Shaping a minibinder to a DUF2442 domain

The surface this binder covers is a patch of beta strands and neighbouring loops, with a short helical stretch beside them. It belongs to a DUF2442 domain-containing protein from Sulfobacillus thermosulfidooxidans.

The target sequence: MIPTVVQVYAQQNYLIVQFDDGKIVRWDASALRQIGGVFTKLQDDRVFVEELTVLNGSVAWSRDFDPDHCIDLDPLRLYTEGEIINVTKEPDSE

The starting binder, 66 residues long: GIILEIRVIDENGNVVEEVSKEFEAEEITEELLREGYKELKKAVRKVIKKGKKPKKIANRFRKVSQ

Predicted complex (target, then binder):
Amino acid sequence: MIPTVVQVYAQQNYLIVQFDDGKIVRWDASALRQIGGVFTKLQDDRVFVEELTVLNGSVAWSRDFDPDHCIDLDPLRLYTEGEIINVTKEPDSE
Amino acid sequence: GIILEIRVIDENGNVVEEVSKEFEAEEITEELLREGYKELKKAVRKVIKKGKKPKKIANRFRKVSQ
């Protein structure tokens, strides 16, 4: 039901997210980086890029791969809202 | 370069495979993402060959600038 994230990286203010069915999306993180609160650390590009990780099938920001990932994103939201970028896909998706 | 870090964690919470691979890319691209997925699958296969079950997988790309 819920898609599983297998790879992610940051491209400027976007996340490029690959799912286990082979779909790759580009998701705009600009609003997320401006929310404040627990998300304030994402305004720092080093944090946004270097702590970006996949934890247990979800996109998260965690310095030490700490399972206490208080910043994470719903994979389904990324999957449905993201812009599909299929230029590199097709054989792996099934 | 860019470094891909992967950790595979088994059902007991132990890190059973850890990969650090440097790519000569100057930025993260869709092609690098695909290459990273190949490395992820390879790491998982090694864990399965060890008779372990990959329970949790963590991975990230980082730039080698420090």
């Amino acid at each position: 039901m819920i898609p599983t994230v297998v790879q992610v990286y940051a491209q400027q203010n976007y996340l490029i997210v690959q799912f286990d069915d082979g779909k790759i999306v580009r998701w705009d993180a600009s609003a997320l980086r401006q929310i404040g609160g627990v998300f304030t650390k994402l305004q720092d590009d080093r944090v946004f890029v270097e702590e970006l990780t996949v934890l247990n099938g979800s996109v998260a920001w965690s310095r030490d791969f700490d399972p206490d990932h208080c910043i994470d994103l719903d994979p389904l939201r990324l999957y449905t809202e993201g812009e599909i970028i299929n230029v590199t896909k097709e054989p792996d998706s099934e | 370069g860019i470094i891909l870090e992967i950790r595979v964690i088994d059902e007991n919470g132990n890190v059973v495979e850890e990969v650090s691979k440097e790519f000569e890319a100057e930025e993260i691209t869709e092609e690098l993402l695909r290459e990273g997925y190949k490395e992820l699958k390879k790491a998982v296969r090694k864990v399965i060959k060890k008779g372990k079950k990959p329970k949790k997988i963590a991975n990230r790309f980082r730039k080698v600038s420090q």

Every structure here, and every gain, loss or tie, is a computed estimate rather than a measurement. Each variant is compared with the reference, the best design up to that point, and its changes are kept only if it becomes the new reference.

At the start, the binder's third strand makes backbone hydrogen bonds with target Val54 and Asn56, while its first helix lies against target Val6, Gln7, Tyr9, Gln18 and Ile24.

What does K56I do in the binder's third strand, where Lys56 only grazes target Asn56 and Pro67? Predicted binding is stronger, and this variant becomes the reference. Ile56 rests against Pro67, binder residues 55 and 57 add backbone hydrogen bonds to Asn56, and binder Asn59 gains a hydrogen bond to target Gln7. Isoleucine branches close to the backbone and favors strands, so it may steady this edge.

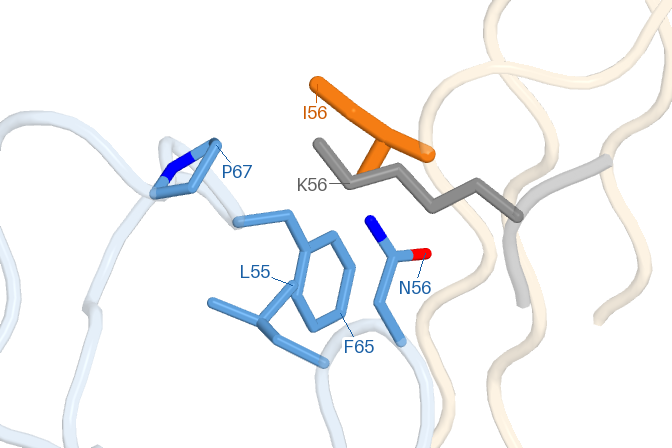
K56I near target Asn56 and Pro67, with the old side chain in gray, the new one in orange and target residues in blue. In every panel, a dashed line is a polar contact in that particular model; the text goes by what most predictions agree on, which may be fewer bonds.

How does R60Y fare, further along that strand? Arg60 hydrogen-bonds to the backbone of target Glu50, Ser62 and Arg63 and lies against Leu52, Thr53 and Phe65. Predicted binding is far weaker, with no reliable placement of the binder. Tyrosine's single hydroxyl probably cannot replace a guanidinium group that serves several backbone oxygens at once.

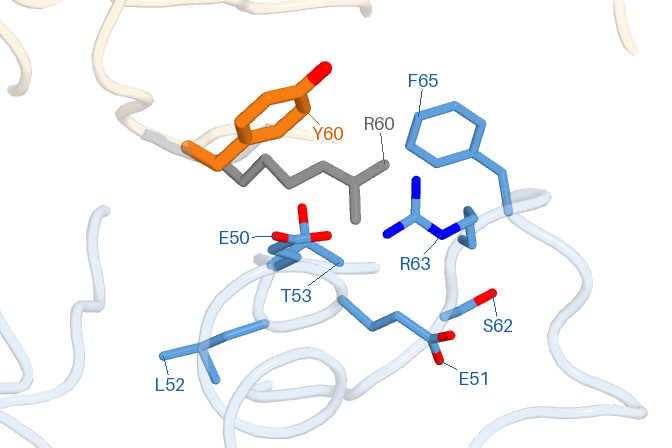
R60Y among target Glu50, Thr53, Ser62, Arg63 and Phe65.

What about L40G, in the first helix, where Leu40 just brushes target Val6? The prediction is for much weaker binding, and the pose becomes uncertain. So small a contact hardly explains this. More likely, glycine loosens the helix and removes packing within the binder.

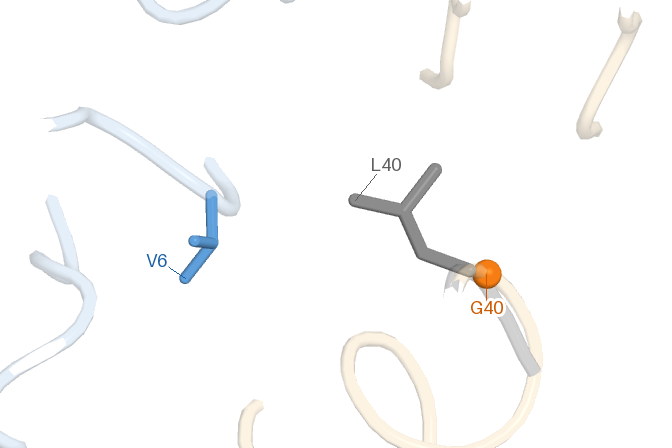
L40G beside target Val6.

Binder Ala58, in the third strand, sits against target Leu55 and Phe65, so what follows from A58V? Predicted binding weakens, and no dependable complex emerges. Valine also favors strands, but its extra methyl groups may not fit this space.

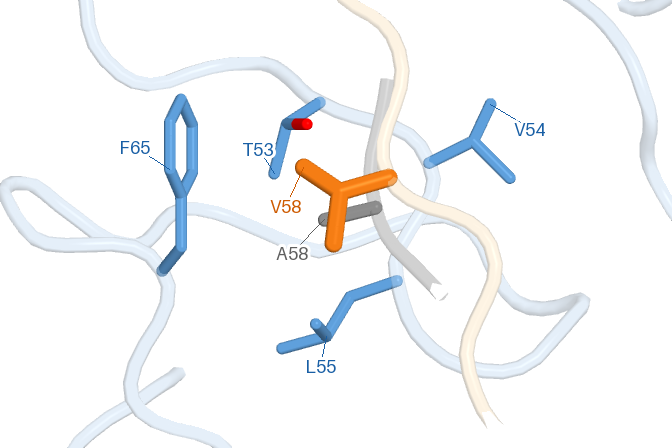
A58V near target Leu55 and Phe65.

What happens with I56M, which replaces the isoleucine resting on target Pro67? The variant is predicted to bind more weakly. Met56 touches both Asn56 and Pro67, but binder Asn59 loses its bond to target Gln7. Methionine is flexible like the original lysine, which suggests that isoleucine's shape matters more than hydrophobicity alone.

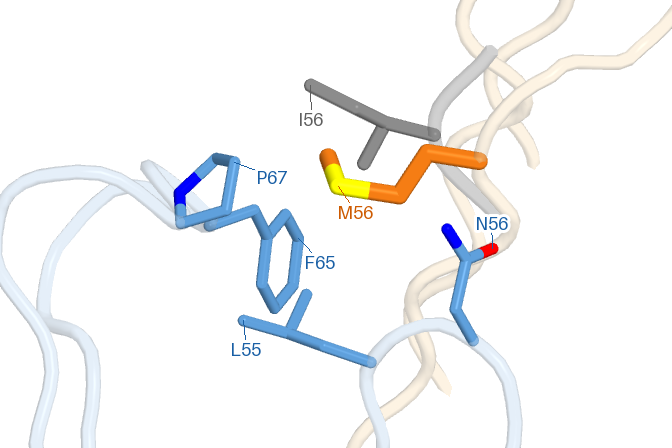
I56M near target Asn56 and Pro67.

How do R7I and R60Q work together? Binder Arg7, in the first strand, lies against target Phe65, while Arg60 holds its backbone hydrogen bonds. Weaker binding is predicted, without a trustworthy pose. Glutamine is shorter than arginine and uncharged, so it may miss those partners, though either change could be responsible.

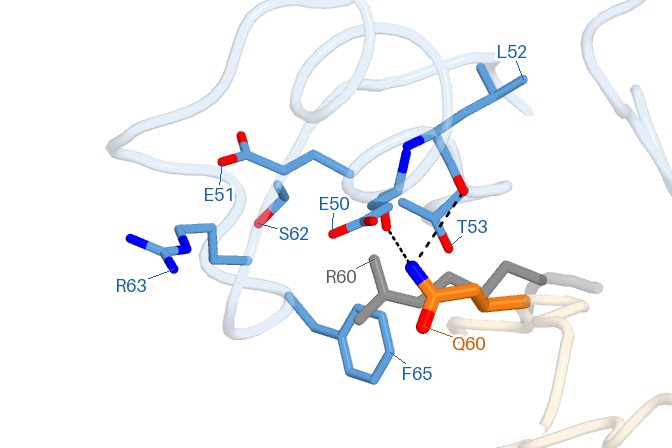
R60Q among target Glu50, Thr53, Ser62, Arg63 and Phe65.

What comes of L4Y, in the first strand, where Leu4 makes only glancing contact with target Gln7? Predicted binding is weaker. Tyr4 packs against Gln7 and hydrogen-bonds to it, but binder Gly36 and Asn59 both lose their bonds to that residue. The new contact seems to displace existing ones.

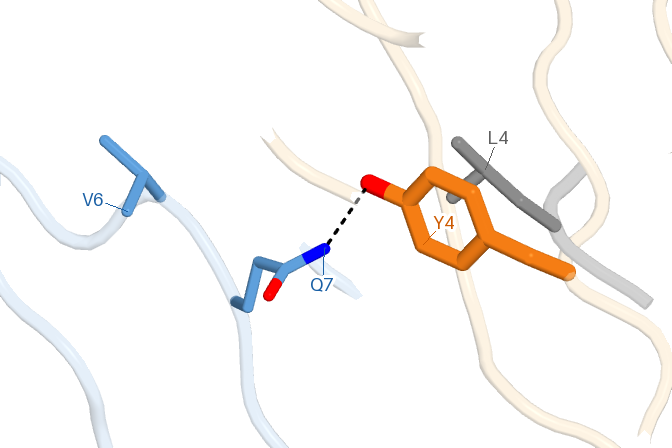
L4Y beside target Val6 and Gln7.

Now take L33F with F61Q. Binder Leu33, in the helix, touches target Gln7 and Gln18, and Phe61, in the third strand, rests on Gln7. How does the pair compare? Predicted binding is about the same, so the reference stays. Phe33 spreads across Gln7, Val8, Tyr9, Ile16, Gln18 and Ile24, whereas Gln61 only skims Gln7, Val8 and Tyr9. A gain may offset a loss, or neither change may matter much.

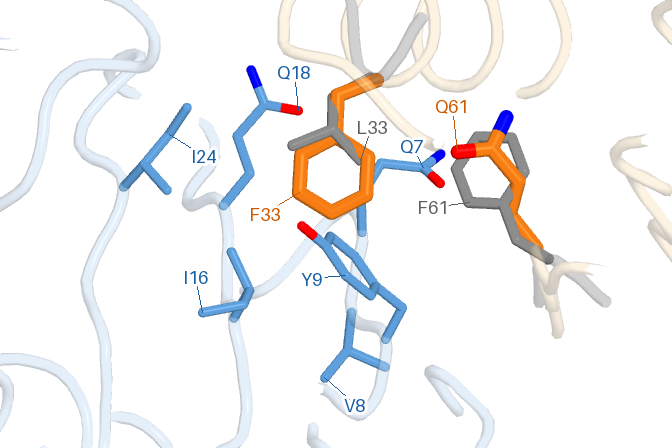
L33F and F61Q with target Gln7, Val8, Tyr9, Ile16, Gln18 and Ile24.

What does R60M do to the site where arginine bonds to the backbone of target Glu50, Ser62 and Arg63? Binding is predicted to be far weaker, and the binder finds no convincing position. Methionine is long and flexible but cannot donate those hydrogen bonds. All three replacements thus point to arginine's charged tip as the likely requirement.

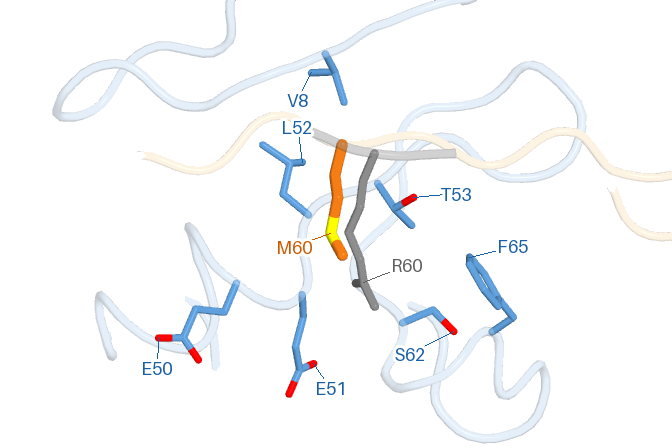
R60M among target Glu50, Thr53, Ser62 and Phe65.

And R7F with F61N, where binder Arg7 lies on target Phe65 and binder Phe61 on target Gln7? Predicted binding strengthens, and both changes enter the reference. Phe7 keeps the Phe65 contact, now ring against ring, and Asn61 hydrogen-bonds to Gln7 and the backbone of Val8. Binder Gly36 loses its bond to Gln7, and Arg60 its bond to target Arg63. Each new side chain plausibly suits its partner, but their contributions cannot be separated.

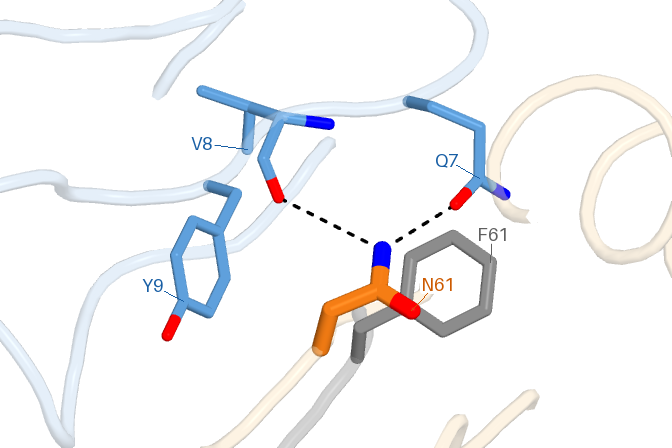
F61N near target Gln7, Val8 and Tyr9.

What if the helix receives L33E and R34L? Leu33 covers target Gln7, Gln18 and Ile24, while Arg34 scarcely reaches Gln18. The pair makes predicted binding much weaker and leaves the pose unresolved. Burying a charge beside Ile24 would be costly, although the change at 34 may contribute too.

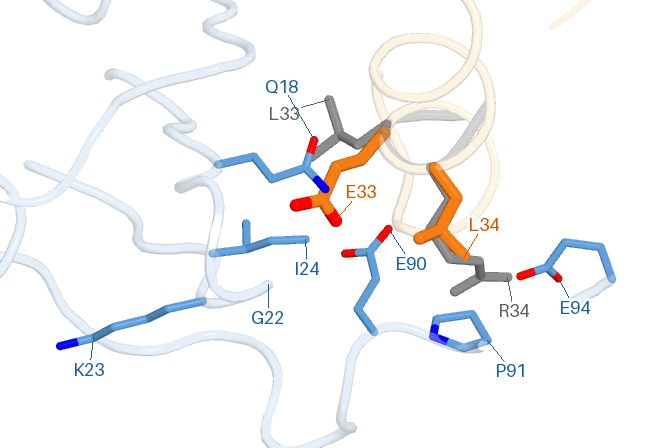
L33E and R34L, laid onto the earlier design's pose, near target Gln18 and Ile24.

Glu22, in the binder's second strand, has no lasting contact with the target, so what does E22I do? Predicted binding is far stronger, making this the new reference. Ile22 has no lasting contact either, but binder Ile2 and Glu27 now pack against target Tyr9, with Glu27 also hydrogen-bonding to it. Meanwhile binder Tyr37 leaves target Asp20, Ile56 eases off Pro67, and Asn61 loses its bond to Val8. The effect appears indirect: isoleucine may firm up the strand and help position the following loop.

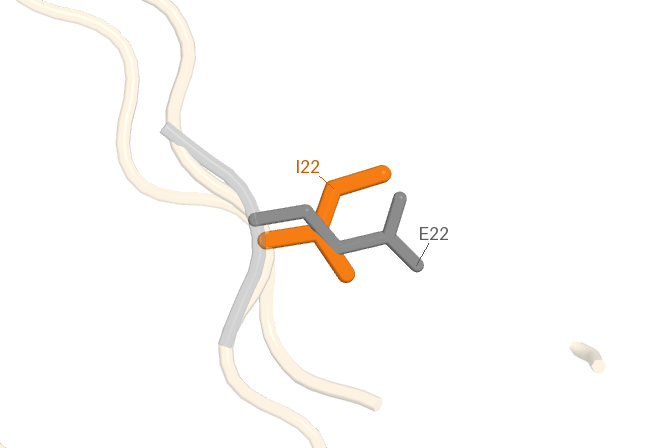
E22I, with no target residue close enough to draw.

How does I28L fare in that loop, where Ile28 lies against target Tyr9 and Ile16? Much weaker binding is predicted. Leu28 keeps Tyr9 but loses Ile16, and binder Ile2 and Glu27 come away from Tyr9. Although binder Tyr37 and Asn61 regain their earlier contacts, moving one methyl group seems enough to unsettle this corner.

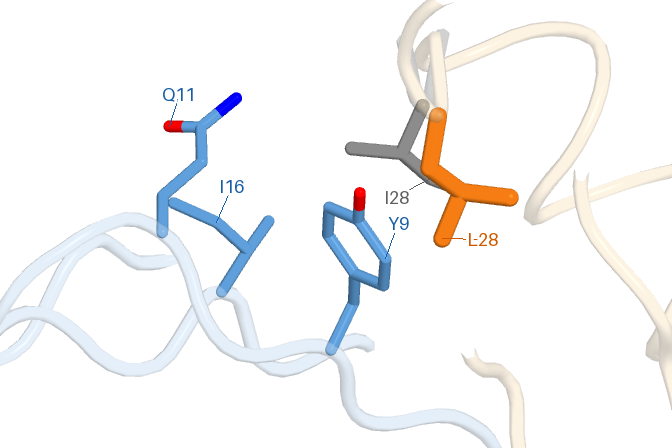
I28L with target Tyr9, Gln11 and Ile16.

What about L33V alone? Leu33 packs against target Gln7, Gln18 and Ile24 and makes a backbone hydrogen bond to Gln7. Predicted binding is again far weaker. Val33 keeps that bond and the contacts with Gln18 and Ile24, but no longer packs against Gln7, and binder Glu27 loses its bonds to target Tyr9 and Gln11. Valine is probably too short here, and it also suits helices less well.

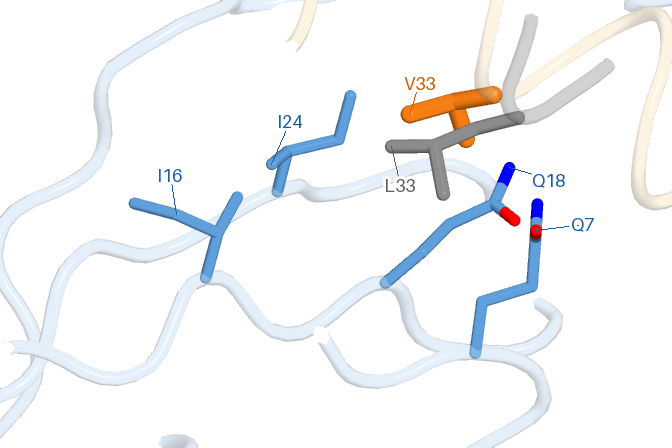
L33V with target Gln7, Ile16, Gln18 and Ile24.

What follows from I2P with I28A, when both binder isoleucines touch target Tyr9 and Ile28 also reaches Ile16? Together they greatly weaken predicted binding. Pro2 still meets Tyr9, but Ala28 has no stable contact, and binder Glu27 loses Tyr9. Alanine likely leaves a gap, though proline may also disturb the first strand.

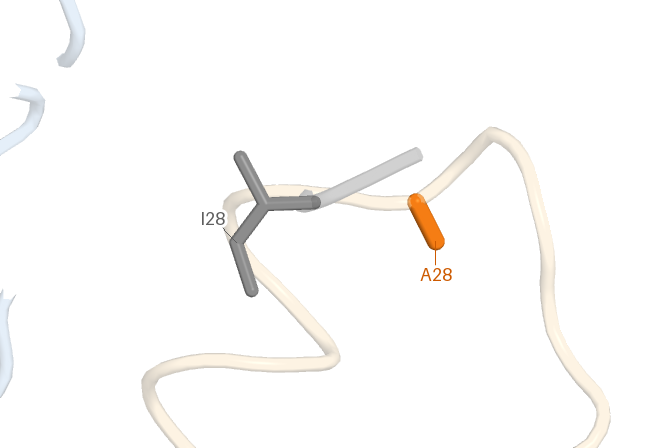
I28A, with the old binder laid onto the new pose and no target residue close enough to draw.

Binder Lys63, in the third strand, only brushes target Tyr9, so how does K63M turn out? The variant is predicted to bind far more weakly. Met63 brushes Tyr9 just as lightly, yet binder Ile2 and Glu27 lose their hold on that ring. The contacts at position 63 do not explain why.

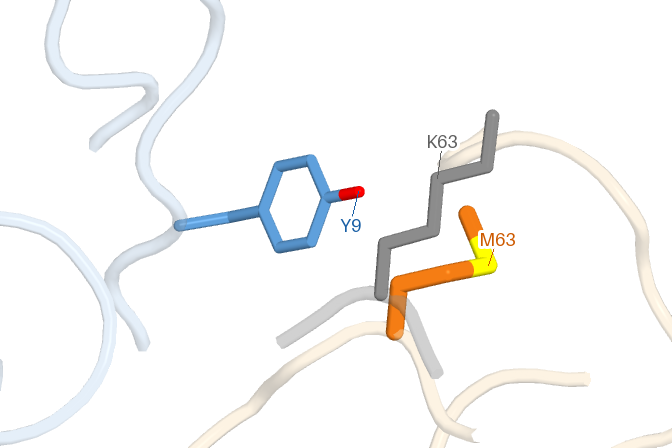
K63M beside target Tyr9.

What does E27I do in the binder's loop, where Glu27 packs against and hydrogen-bonds to target Tyr9 and Gln11? Predicted binding becomes much weaker. Ile27 makes no persistent contact, binder Ile28 loses target Ile16, and binder Arg62 loses target Glu50. Isoleucine cannot accept hydrogen bonds from the tyrosine hydroxyl or glutamine amide, which probably frees the loop from the target.

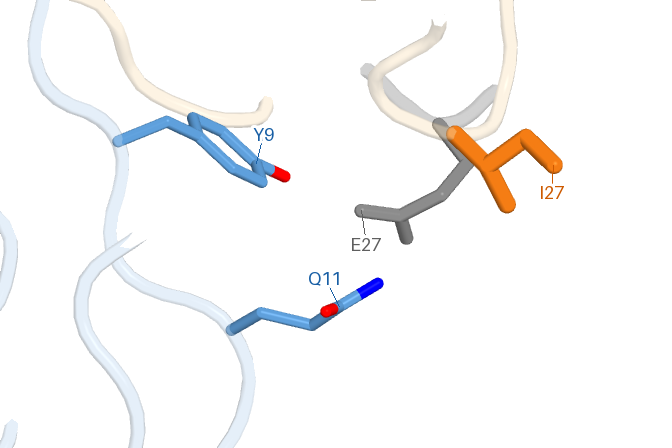
E27I with target Tyr9 and Gln11.

How do I56R and N61F compare with the reference? Ile56 now lightly touches target Leu55, Asn56, Phe65 and Pro67, while Asn61 bonds to Gln7 and rests on Tyr9. Far weaker binding is predicted. Arg56 packs against Leu55, Asn56 and Pro67 and bonds to the Phe65 backbone, but Phe61 merely packs against Gln7, and binder Ile2 and Glu27 leave Tyr9. Those losses seem to outweigh the gains, and neither change can be singled out.

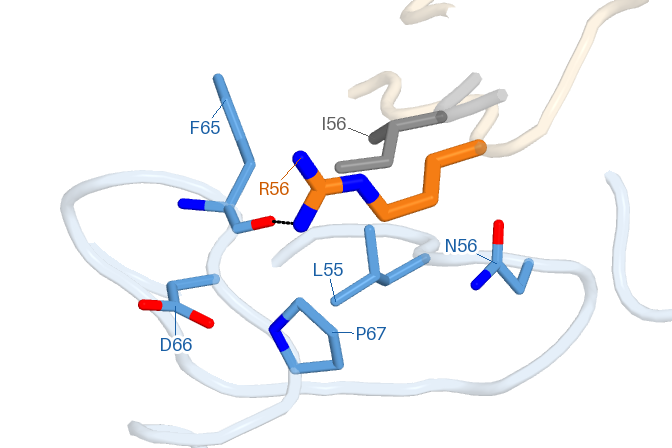
I56R near target Leu55, Asn56, Phe65 and Pro67.

What happens with L4R and R62P, where binder Leu4 grazes target Gln7 and binder Arg62 lies against target Glu50? Predicted binding is much weaker. Arg4 packs against and bonds to target Tyr9, while binder Glu27 loses both Tyr9 and Gln11, and Pro62 hardly reaches Glu50. Arginine may compete for Tyr9, and proline may distort the third strand.

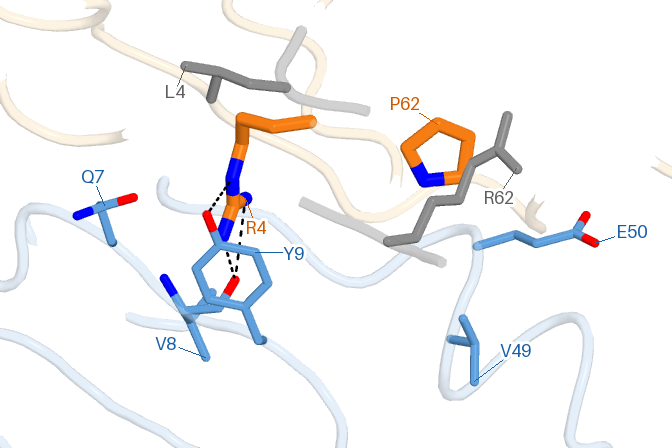
L4R and R62P with target Gln7, Tyr9 and Glu50.

The best design overall carries R7F, E22I, K56I and F61N. It is predicted to bind far more strongly than the start, with a confidently modelled interface.

Its sequence: GIILEIFVIDENGNVVEEVSKIFEAEEITEELLREGYKELKKAVRKVIKKGKKPKIIANRNRKVSQ

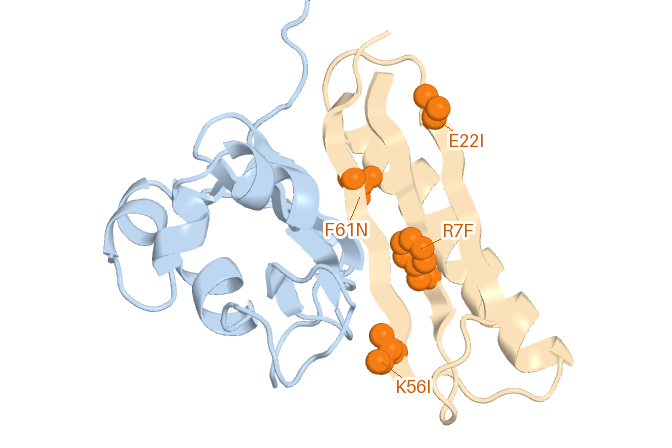
The final complex, with the target in pale blue, the binder in pale orange and side chains that differ from the start as orange spheres.

For this target, the predictions favor a binder strand that pairs with target Val54 and Asn56 through binder residues 57 and 59. Along it they prefer isoleucine at 56, a small alanine at 58 and arginine at 60 to reach the target's backbone. Asparagine at 61 for target Gln7 and phenylalanine at 7 for target Phe65 are favored as a pair.

They also favor a close fit around target Tyr9, made by binder Ile2, a hydrogen-bonding glutamate at 27 and an isoleucine at 28 that reaches target Ile16. A sizeable nonpolar side chain at 33 covers target Gln7, Gln18 and Ile24. Binder Ile22, Leu40 and Lys63 appear to matter despite little or no direct contact.

The predictions argue against replacing Arg60, shrinking residue 33, putting glycine at 40 or enlarging residue 4 or 58. They also warn against adding contacts at the expense of existing ones, especially between binder Glu27 and target Tyr9.